The target is a bacterial DUF2190 family protein.

Target sequence: MVLTENYDAEGKVGALILYKVAGGAHIYKGALVCLNGDGYAVGGSDTAGYKFIGVAYEEVDNSGGSDGEVSIRVLKTGSFLYPIESSQQSDLGASAYVKDDGEVALTTTNSILAGYICERPSASSVRVRIDNAVR

Starting nanobody, numbered sequentially along the chain: QVQLVESGGGLVQPGGSLRLSCVDSRSIISRYPMNWYRQAPGKERELVAALFRGGSTYYADSVKGRFTISRDNAKNTVYLQMRDLKPEDTAVYYCNLFYPGSTEGLPWGQGTQVTVSS

A model of the two together, with the target as the first chain:
Amino acid sequence: MVLTENYDAEGKVGALILYKVAGGAHIYKGALVCLNGDGYAVGGSDTAGYKFIGVAYEEVDNSGGSDGEVSIRVLKTGSFLYPIESSQQSDLGASAYVKDDGEVALTTTNSILAGYICERPSASSVRVRIDNAVR
Amino acid sequence: QVQLVESGGGLVQPGGSLRLSCVDSRSIISRYPMNWYRQAPGKERELVAALFRGGSTYYADSVKGRFTISRDNAKNTVYLQMRDLKPEDTAVYYCNLFYPGSTEGLPWGQGTQVTVSS
């Protein structure tokens, strides 16, 4: 249908999105968050089929629950500091990949993009801008 | 919220050893990467050593083979064992917890002074 008058579409701010959490998962504030193959949020890891969805706004513990029993708010935009085992100044602008729920790497087996390096505070840390990596 | 306290500094002769301690009042040290930094007068703060959650480590080239970072989770303490100390190791040493996903770093503590001189 083509619009012929103004339409007040129900919008939500896209910076913070709620996701159902996988059963058995414990997601910590600041974690890299992925969707598993069933579409539930889990702490990030270098796991085939995982899709990066952002950074945990809060801690949520579903370790004793079933799939979707609780939900977590996930940040979809911003730049965040993460440990990296080694970085150089020339890594600014490079892709950073999910190594685990609290660490990034320049290379990983499954290449789950977490974002791009926008700051290098030290050889063991980078700031990752996630805006172009979140699904 | 996390309070980290550095200790173990002092005056030592070249070739000597010291062990620095970093105590975590909240018992979360095992969950996060921990770093040691140092700052000499008139110089920028530099990363000396890092300990990652999986047990892997990073050392600055200037200290490799001489310094060892380790953790005792039962005591909520991270150590920096320094051996074969040199005058250029003279600095204030700071520990810091790295919060993955933070937008800002933690405030720096007072540190512990290490002075290497004859």
């Amino acid at each position: 249908m083509v619009l012929t008058e103004n339409y007040d579409a129900e919008g939500k701010v896209g910076a913070l999105i709620l996701y159902k959490v996988a059963g058995g998962a414990h997601i910590y504030k600041g974690a890299l968050v992925c969707l598993n193959g069933d579409g539930y949020a889990v702490g990030g890891s270098d796991t085939a089929g995982y899709k990066f969805i952002g950074v945990a706004y809060e801690e949520v513990d579903n370790s004793g629950g079933s799939d979707g029993e609780v939900s977590i708010r996930v940040l979809k935009t911003g730049s965040f500091l993460y440990p990296i085992e080694s970085s150089q100044q020339s890594d600014l602008g490079a892709s950073a990949y999910v190594k685990d729920d609290g660490e990034v790497a320049l290379t990983t087996t499954n290449s789950i993009l977490a974002g791009y390096i926008c700051e290098r505070p030290s050889a063991s840390s980078v700031r990752v801008r996630i805006d172009n990596a979140v699904r | 919220q996390v309070q980290l306290v550095e200790s173990g500094g002092g005056l030592v002769q070249p070739g000597g050893s010291l062990r620095l301690s970093c105590v975590d009042s909240r018992s979360i040290i095992s969950r996060y990467p921990m770093n040691w930094y140092r700052q000499a007068p008139g110089k920028e703060r530099e990363l000396v050593a890092a300990l990652f959650r999986g047990g892997s480590t990073y050392y600055a080239d200037s200290v490799k083979g001489r310094f060892t970072i380790s953790r005792d989770n039962a005591k909520n303490t991270v150590y920096l064992q320094m051996r074969d100390l040199k005058p250029e190791d003279t600095a204030v040493y700071y520990c810091n917890l790295f919060y993955p996903g933070s937008t800002e770093g933690l405030p720096w503590g007072q540190g512990t002074q290490v002075t290497v001189s004859s």

All structures and binding effects described here came from computational prediction, and none was measured in a laboratory.

## N35->D

The N35->D variant was predicted to be a weaker binder than the starting design, which served as the first reference. N35, in the binder's CDR1, had only grazed target S124, and with aspartate there the complex could not be modelled reliably. So light a contact explains little, though a negative charge may be costly in a partly enclosed spot.

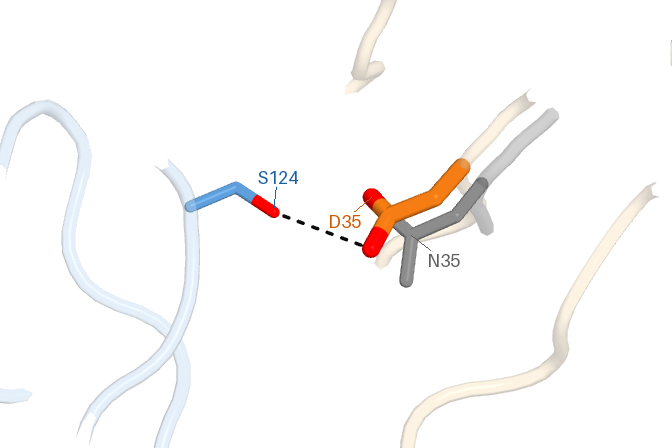
N35->D beside target S124, with the old side chain in gray, the new one in orange and target residues in blue. These views use one predicted model apiece and draw its polar contacts as dashes; some don't hold up in repeat predictions, and the text doesn't count them.

## F98->A

With F98->A in CDR3, the modelled complex bound less tightly than the reference. The phenylalanine had rested against target L81, Y82, P83 and S125, whereas the alanine variant had no dependable binding geometry. A lone methyl group probably left too much of this largely nonpolar patch uncovered.

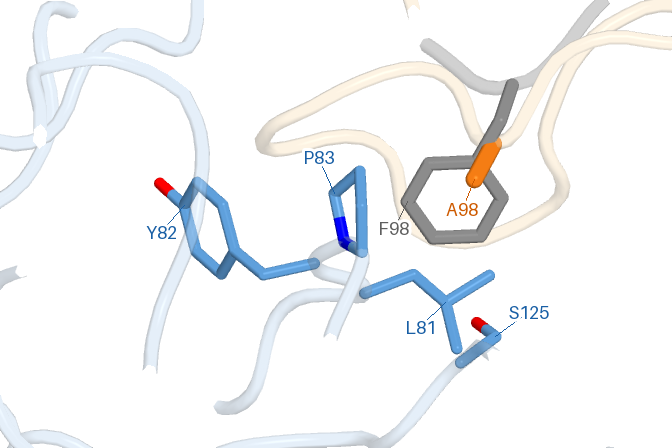
F98->A with target L81, Y82, P83 and S125.

## P100->L

With P100->L in place, predicted engagement of the target was worse than for the reference. The CDR3 proline had nestled against target Y82, P83 and G102, and the leucine variant's placement was uncertain. Leucine is also nonpolar, so the loss may reflect proline's compact shape or the way its ring restrains the backbone.

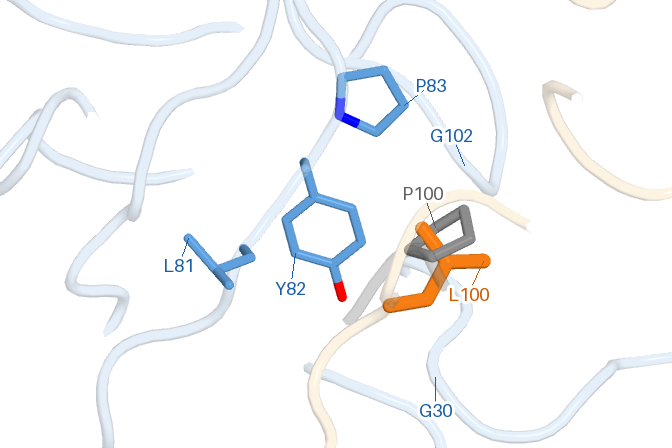
P100->L with target G30, L81, Y82, P83 and G102.

## S102->F

Substituting S102->F in the binder sharply weakened predicted binding. This CDR3 serine had formed a backbone-to-backbone hydrogen bond with target L81, but no trustworthy arrangement emerged with phenylalanine. Although such a bond does not use the side chain, it needs the two chains to lie close together, and a bulky ring may have prevented that.

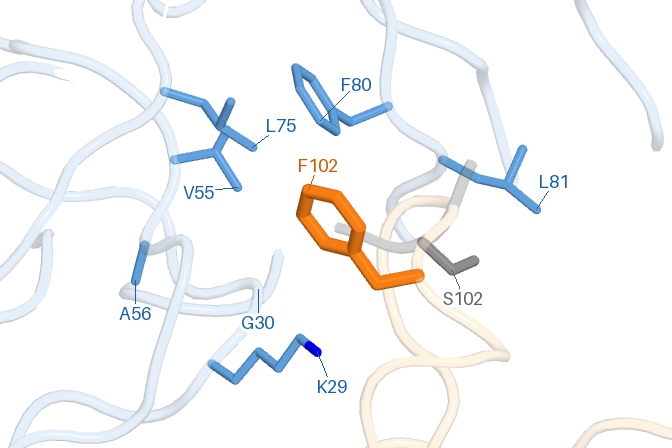
S102->F among target residues including K29, G30, V55, F80 and L81.

## P100->Q

Set against the reference, the P100->Q variant was computed to be a much weaker binder. The proline's fit against target Y82, P83 and G102 gave way to an ill-defined complex. Like leucine, glutamine removed the ring that stiffens the loop. It also brought a polar amide to a mostly nonpolar contact, which could explain the larger penalty.

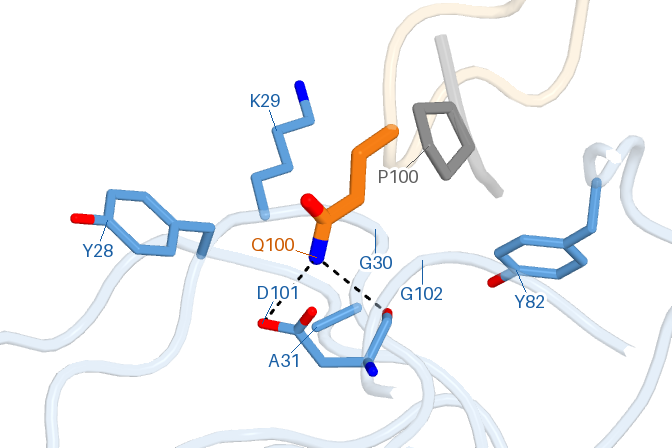
P100->Q with nearby target residues including Y28, G30, Y82, D101 and G102.

## G101->S

The complex with the G101->S variant was predicted to bind far less tightly than the reference. The binder's G101, like its neighbor S102, had hydrogen-bonded to target L81 through the backbone, and the serine variant could not be placed with confidence. That such a small addition cost so much suggests either no room for a side chain or a backbone shape that only glycine adopts easily.

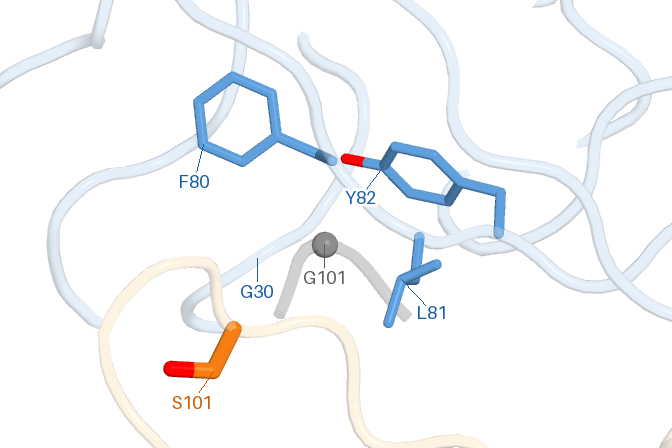
G101->S laid onto the earlier design's pose, with target G30, F80, L81 and Y82.

## F98->D

With F98->D, the variant was expected to engage the target less well than the reference did. The ring's contacts with target L81, Y82, P83 and S125 were replaced by no clear binding mode. Aspartate is short and charged, and this surface offers no positive partner to compensate for shedding water. Together with alanine, it suggested a need for substantial nonpolar coverage here.

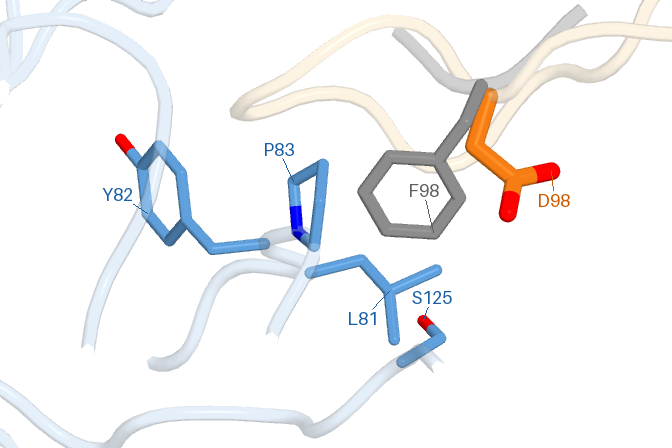
F98->D with target L81, Y82, P83 and S125.

## G105->W

Introducing G105->W into CDR3 left predicted binding about where it was. Glycine had only brushed target L81, while tryptophan lay against L81, P121 and S125. The position evidently had room for a large side chain, but the added contact brought no clear benefit, and the starting design remained the reference.

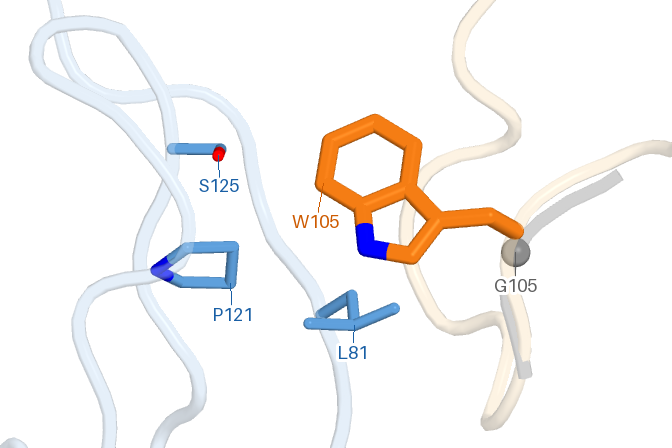
G105->W with target L81, P121 and S125.

## P33->M

The P33->M variant was a stronger binder than the reference in the prediction. Proline at this CDR1 position had touched target P83, and methionine kept that contact while also reaching S124. Its longer, flexible side chain probably filled the space between them better, even though the binder's framework residue L47 lost contact with target S122. This variant became the reference.

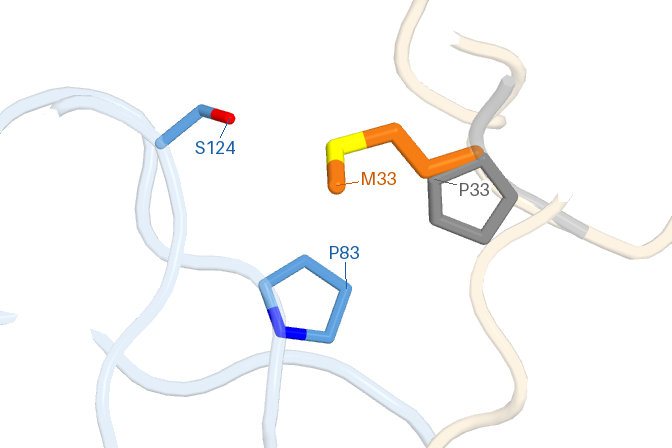
P33->M with target P83 and S124.

## M34->V

The modelled complex carrying M34->V bound about as tightly as the reference. Neither methionine nor valine at this CDR1 position made lasting contact with the target. This residue usually points into a nanobody's core, where one hydrophobic side chain may stand in for another. The substitution was not kept.

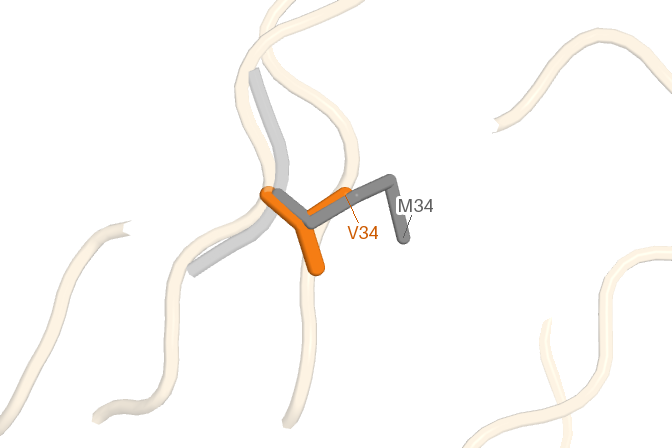
M34->V, with no target residue close enough to be drawn.

## Y58->L

With Y58->L in CDR2, predicted engagement of the target improved on the reference. Tyrosine had leaned on target A123, whereas leucine met both A123 and S124. A shorter, branched side chain may fit this loop of small residues more closely than a flat ring does. The new reference carried both P33->M and Y58->L.

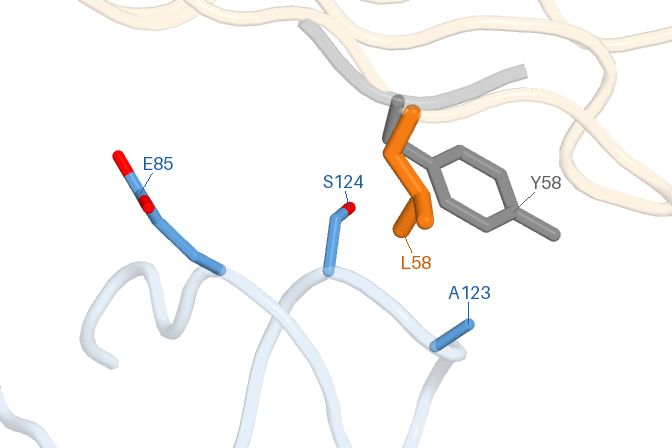
Y58->L with target E85, A123 and S124.

## R53->I

The binder substitution R53->I greatly weakened computed binding. The CDR2 arginine had formed salt bridges with target D100 and D101, and without it the complex had no reliable structure. Isoleucine has neither the positive charge nor the reach to pair with these aspartates, so the result points to this charge pairing as an anchor of the interface.

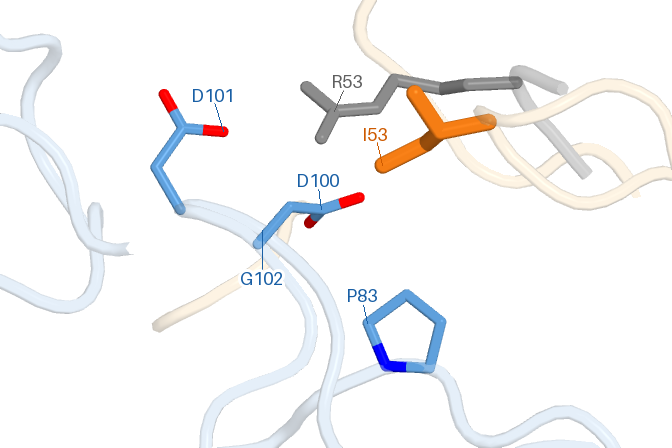
R53->I with target P83, D100, D101 and G102.

## F98->L

Compared with the reference, the F98->L variant was predicted to be a stronger binder. Leucine retained the contacts with target L81, Y82 and P83 and gave up the one with S125, while the binder's L47 gained contact with target S124. Unlike alanine or aspartate, leucine still supplied a sizeable hydrophobic surface, and its smaller bulk may have let the surrounding interface settle closer. It joined the earlier two substitutions in the reference.

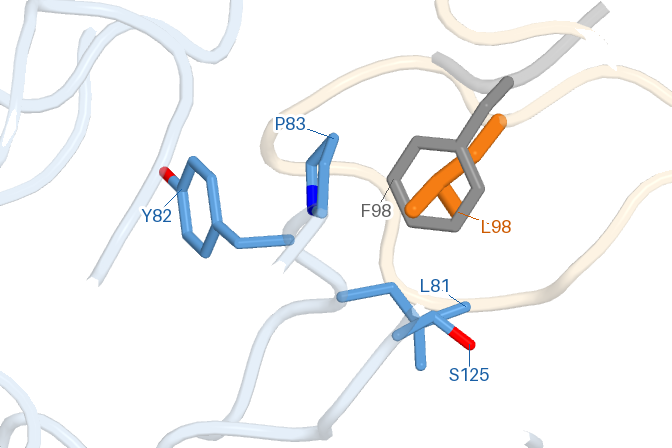
F98->L with target L81, Y82, P83 and S125.

## G101->R

The G101->R complex was computed to bind much less tightly than the reference. Where the binder's glycine had held its backbone against that of target L81, arginine yielded no credible docking arrangement. If serine was already too much for this position, a long, charged side chain was unlikely to find room.

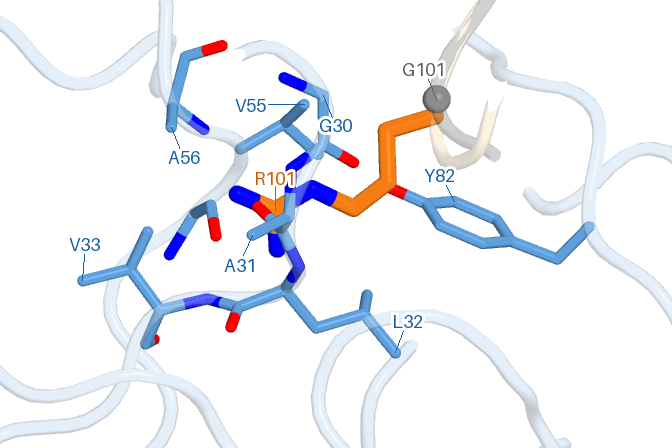
G101->R laid onto the earlier design's pose, with target residues including G30, A31, L32, V55 and Y82.

## G105->P

With G105->P in place, the target was better engaged in the model than it was by the reference. Proline turned glycine's glancing contact with target L81 into firm packing, and the binder's framework residue Y37 gained a hydrogen bond to target S122. Tryptophan had also reached L81, in an earlier background and without benefit, so proline's advantage may lie in stiffening CDR3 in a suitable shape. The substitution was carried into the reference.

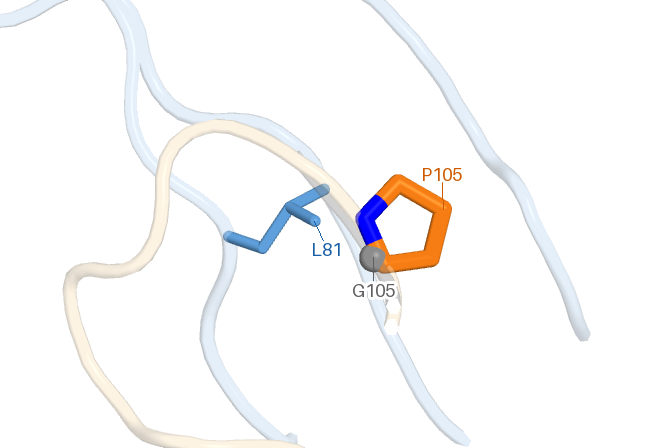
G105->P with target L81.

## G101->Y

Placing G101->Y in the binder caused a large drop in predicted binding. Glycine's backbone hydrogen bond to target L81 again gave way to an unresolved complex. Small polar, long charged and aromatic replacements had now all fared badly, suggesting that what mattered here was having no side chain at all.

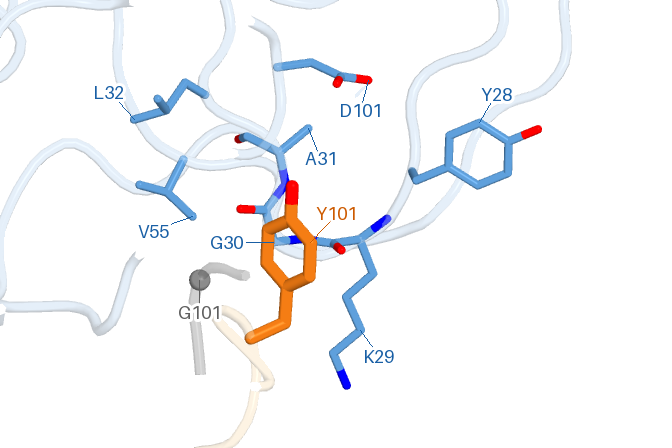
G101->Y laid onto the earlier design's pose, with target residues including Y28, K29, G30, V55 and D101.

## L98->Y

The L98->Y variant was predicted to be a far weaker binder than the reference. Leucine had covered target L81, Y82 and P83. Tyrosine kept L81 and reached S125 but lost Y82 and P83, and the binder's P100 also came away from P83. Since phenylalanine had been tolerated here in earlier designs, the extra hydroxyl may have added too much length and polarity, shifting the loop off the patch. Leucine stayed.

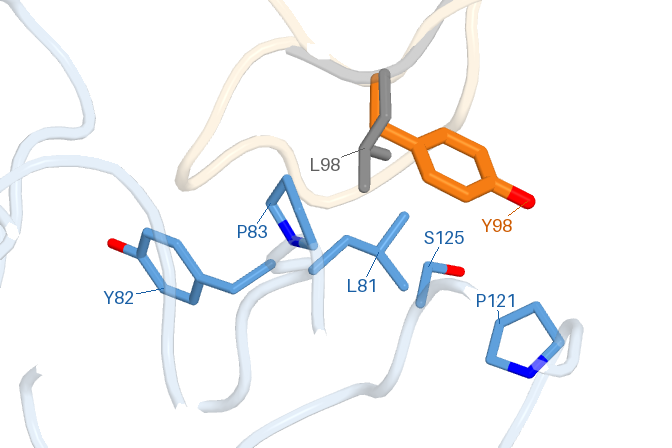
L98->Y with target L81, Y82, P83, P121 and S125.

## The resulting design

The best design overall combined P33->M, Y58->L, F98->L and G105->P. It was predicted to bind far better than the starting nanobody, and its interface was modelled with confidence.

Final sequence: QVQLVESGGGLVQPGGSLRLSCVDSRSIISRYMMNWYRQAPGKERELVAALFRGGSTLYADSVKGRFTISRDNAKNTVYLQMRDLKPEDTAVYYCNLLYPGSTEPLPWGQGTQVTVSS

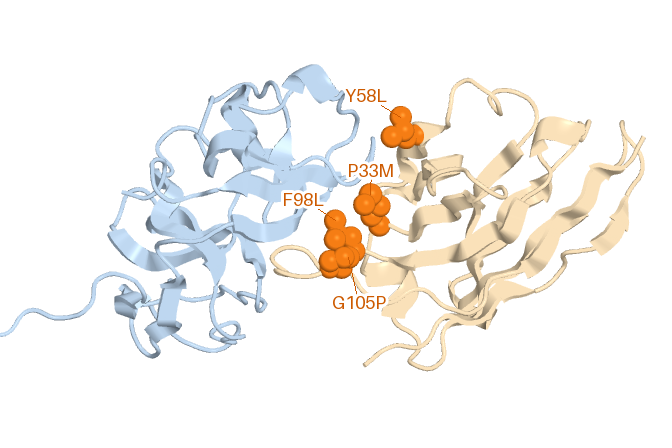
The whole final complex, with the target in pale blue, the binder in pale orange and the side chains that differ from the start as orange spheres.

## What this target wants

The predictions favor a binder whose CDR3 lies closely along the target strand from F80 to P83. Binder G101 and S102 hydrogen-bond to the backbone of target L81, with T103 alongside against target F80 and bonded through its backbone to R127. This stretch appears to need proline at 100, glycine at 101 and a small residue such as serine at 102. Beside it, a medium-sized hydrophobe suits binder position 98, with leucine the best of those tried, and proline suits 105.

Around that core, the models favor nonpolar side chains that fit the target's surface: methionine at binder position 33 against P83 and S124, and leucine at 58 against A123 and S124. Binder F52 and L47 add further packing, though neither was varied. The main charged anchor appears to be binder R53, paired with target D100 and D101. In the final model, binder N35, Y37 and S56 also hydrogen-bond to target S124, S122 and E85, respectively.

The predictions argue against any side chain at binder position 101, a bulky ring at 102, and giving up the proline at 100 or the positive charge at 53. They also disfavor aspartate at 35 and a tiny, charged or hydroxyl-bearing aromatic residue at 98. Throughout, a close fit counted for more than side-chain size.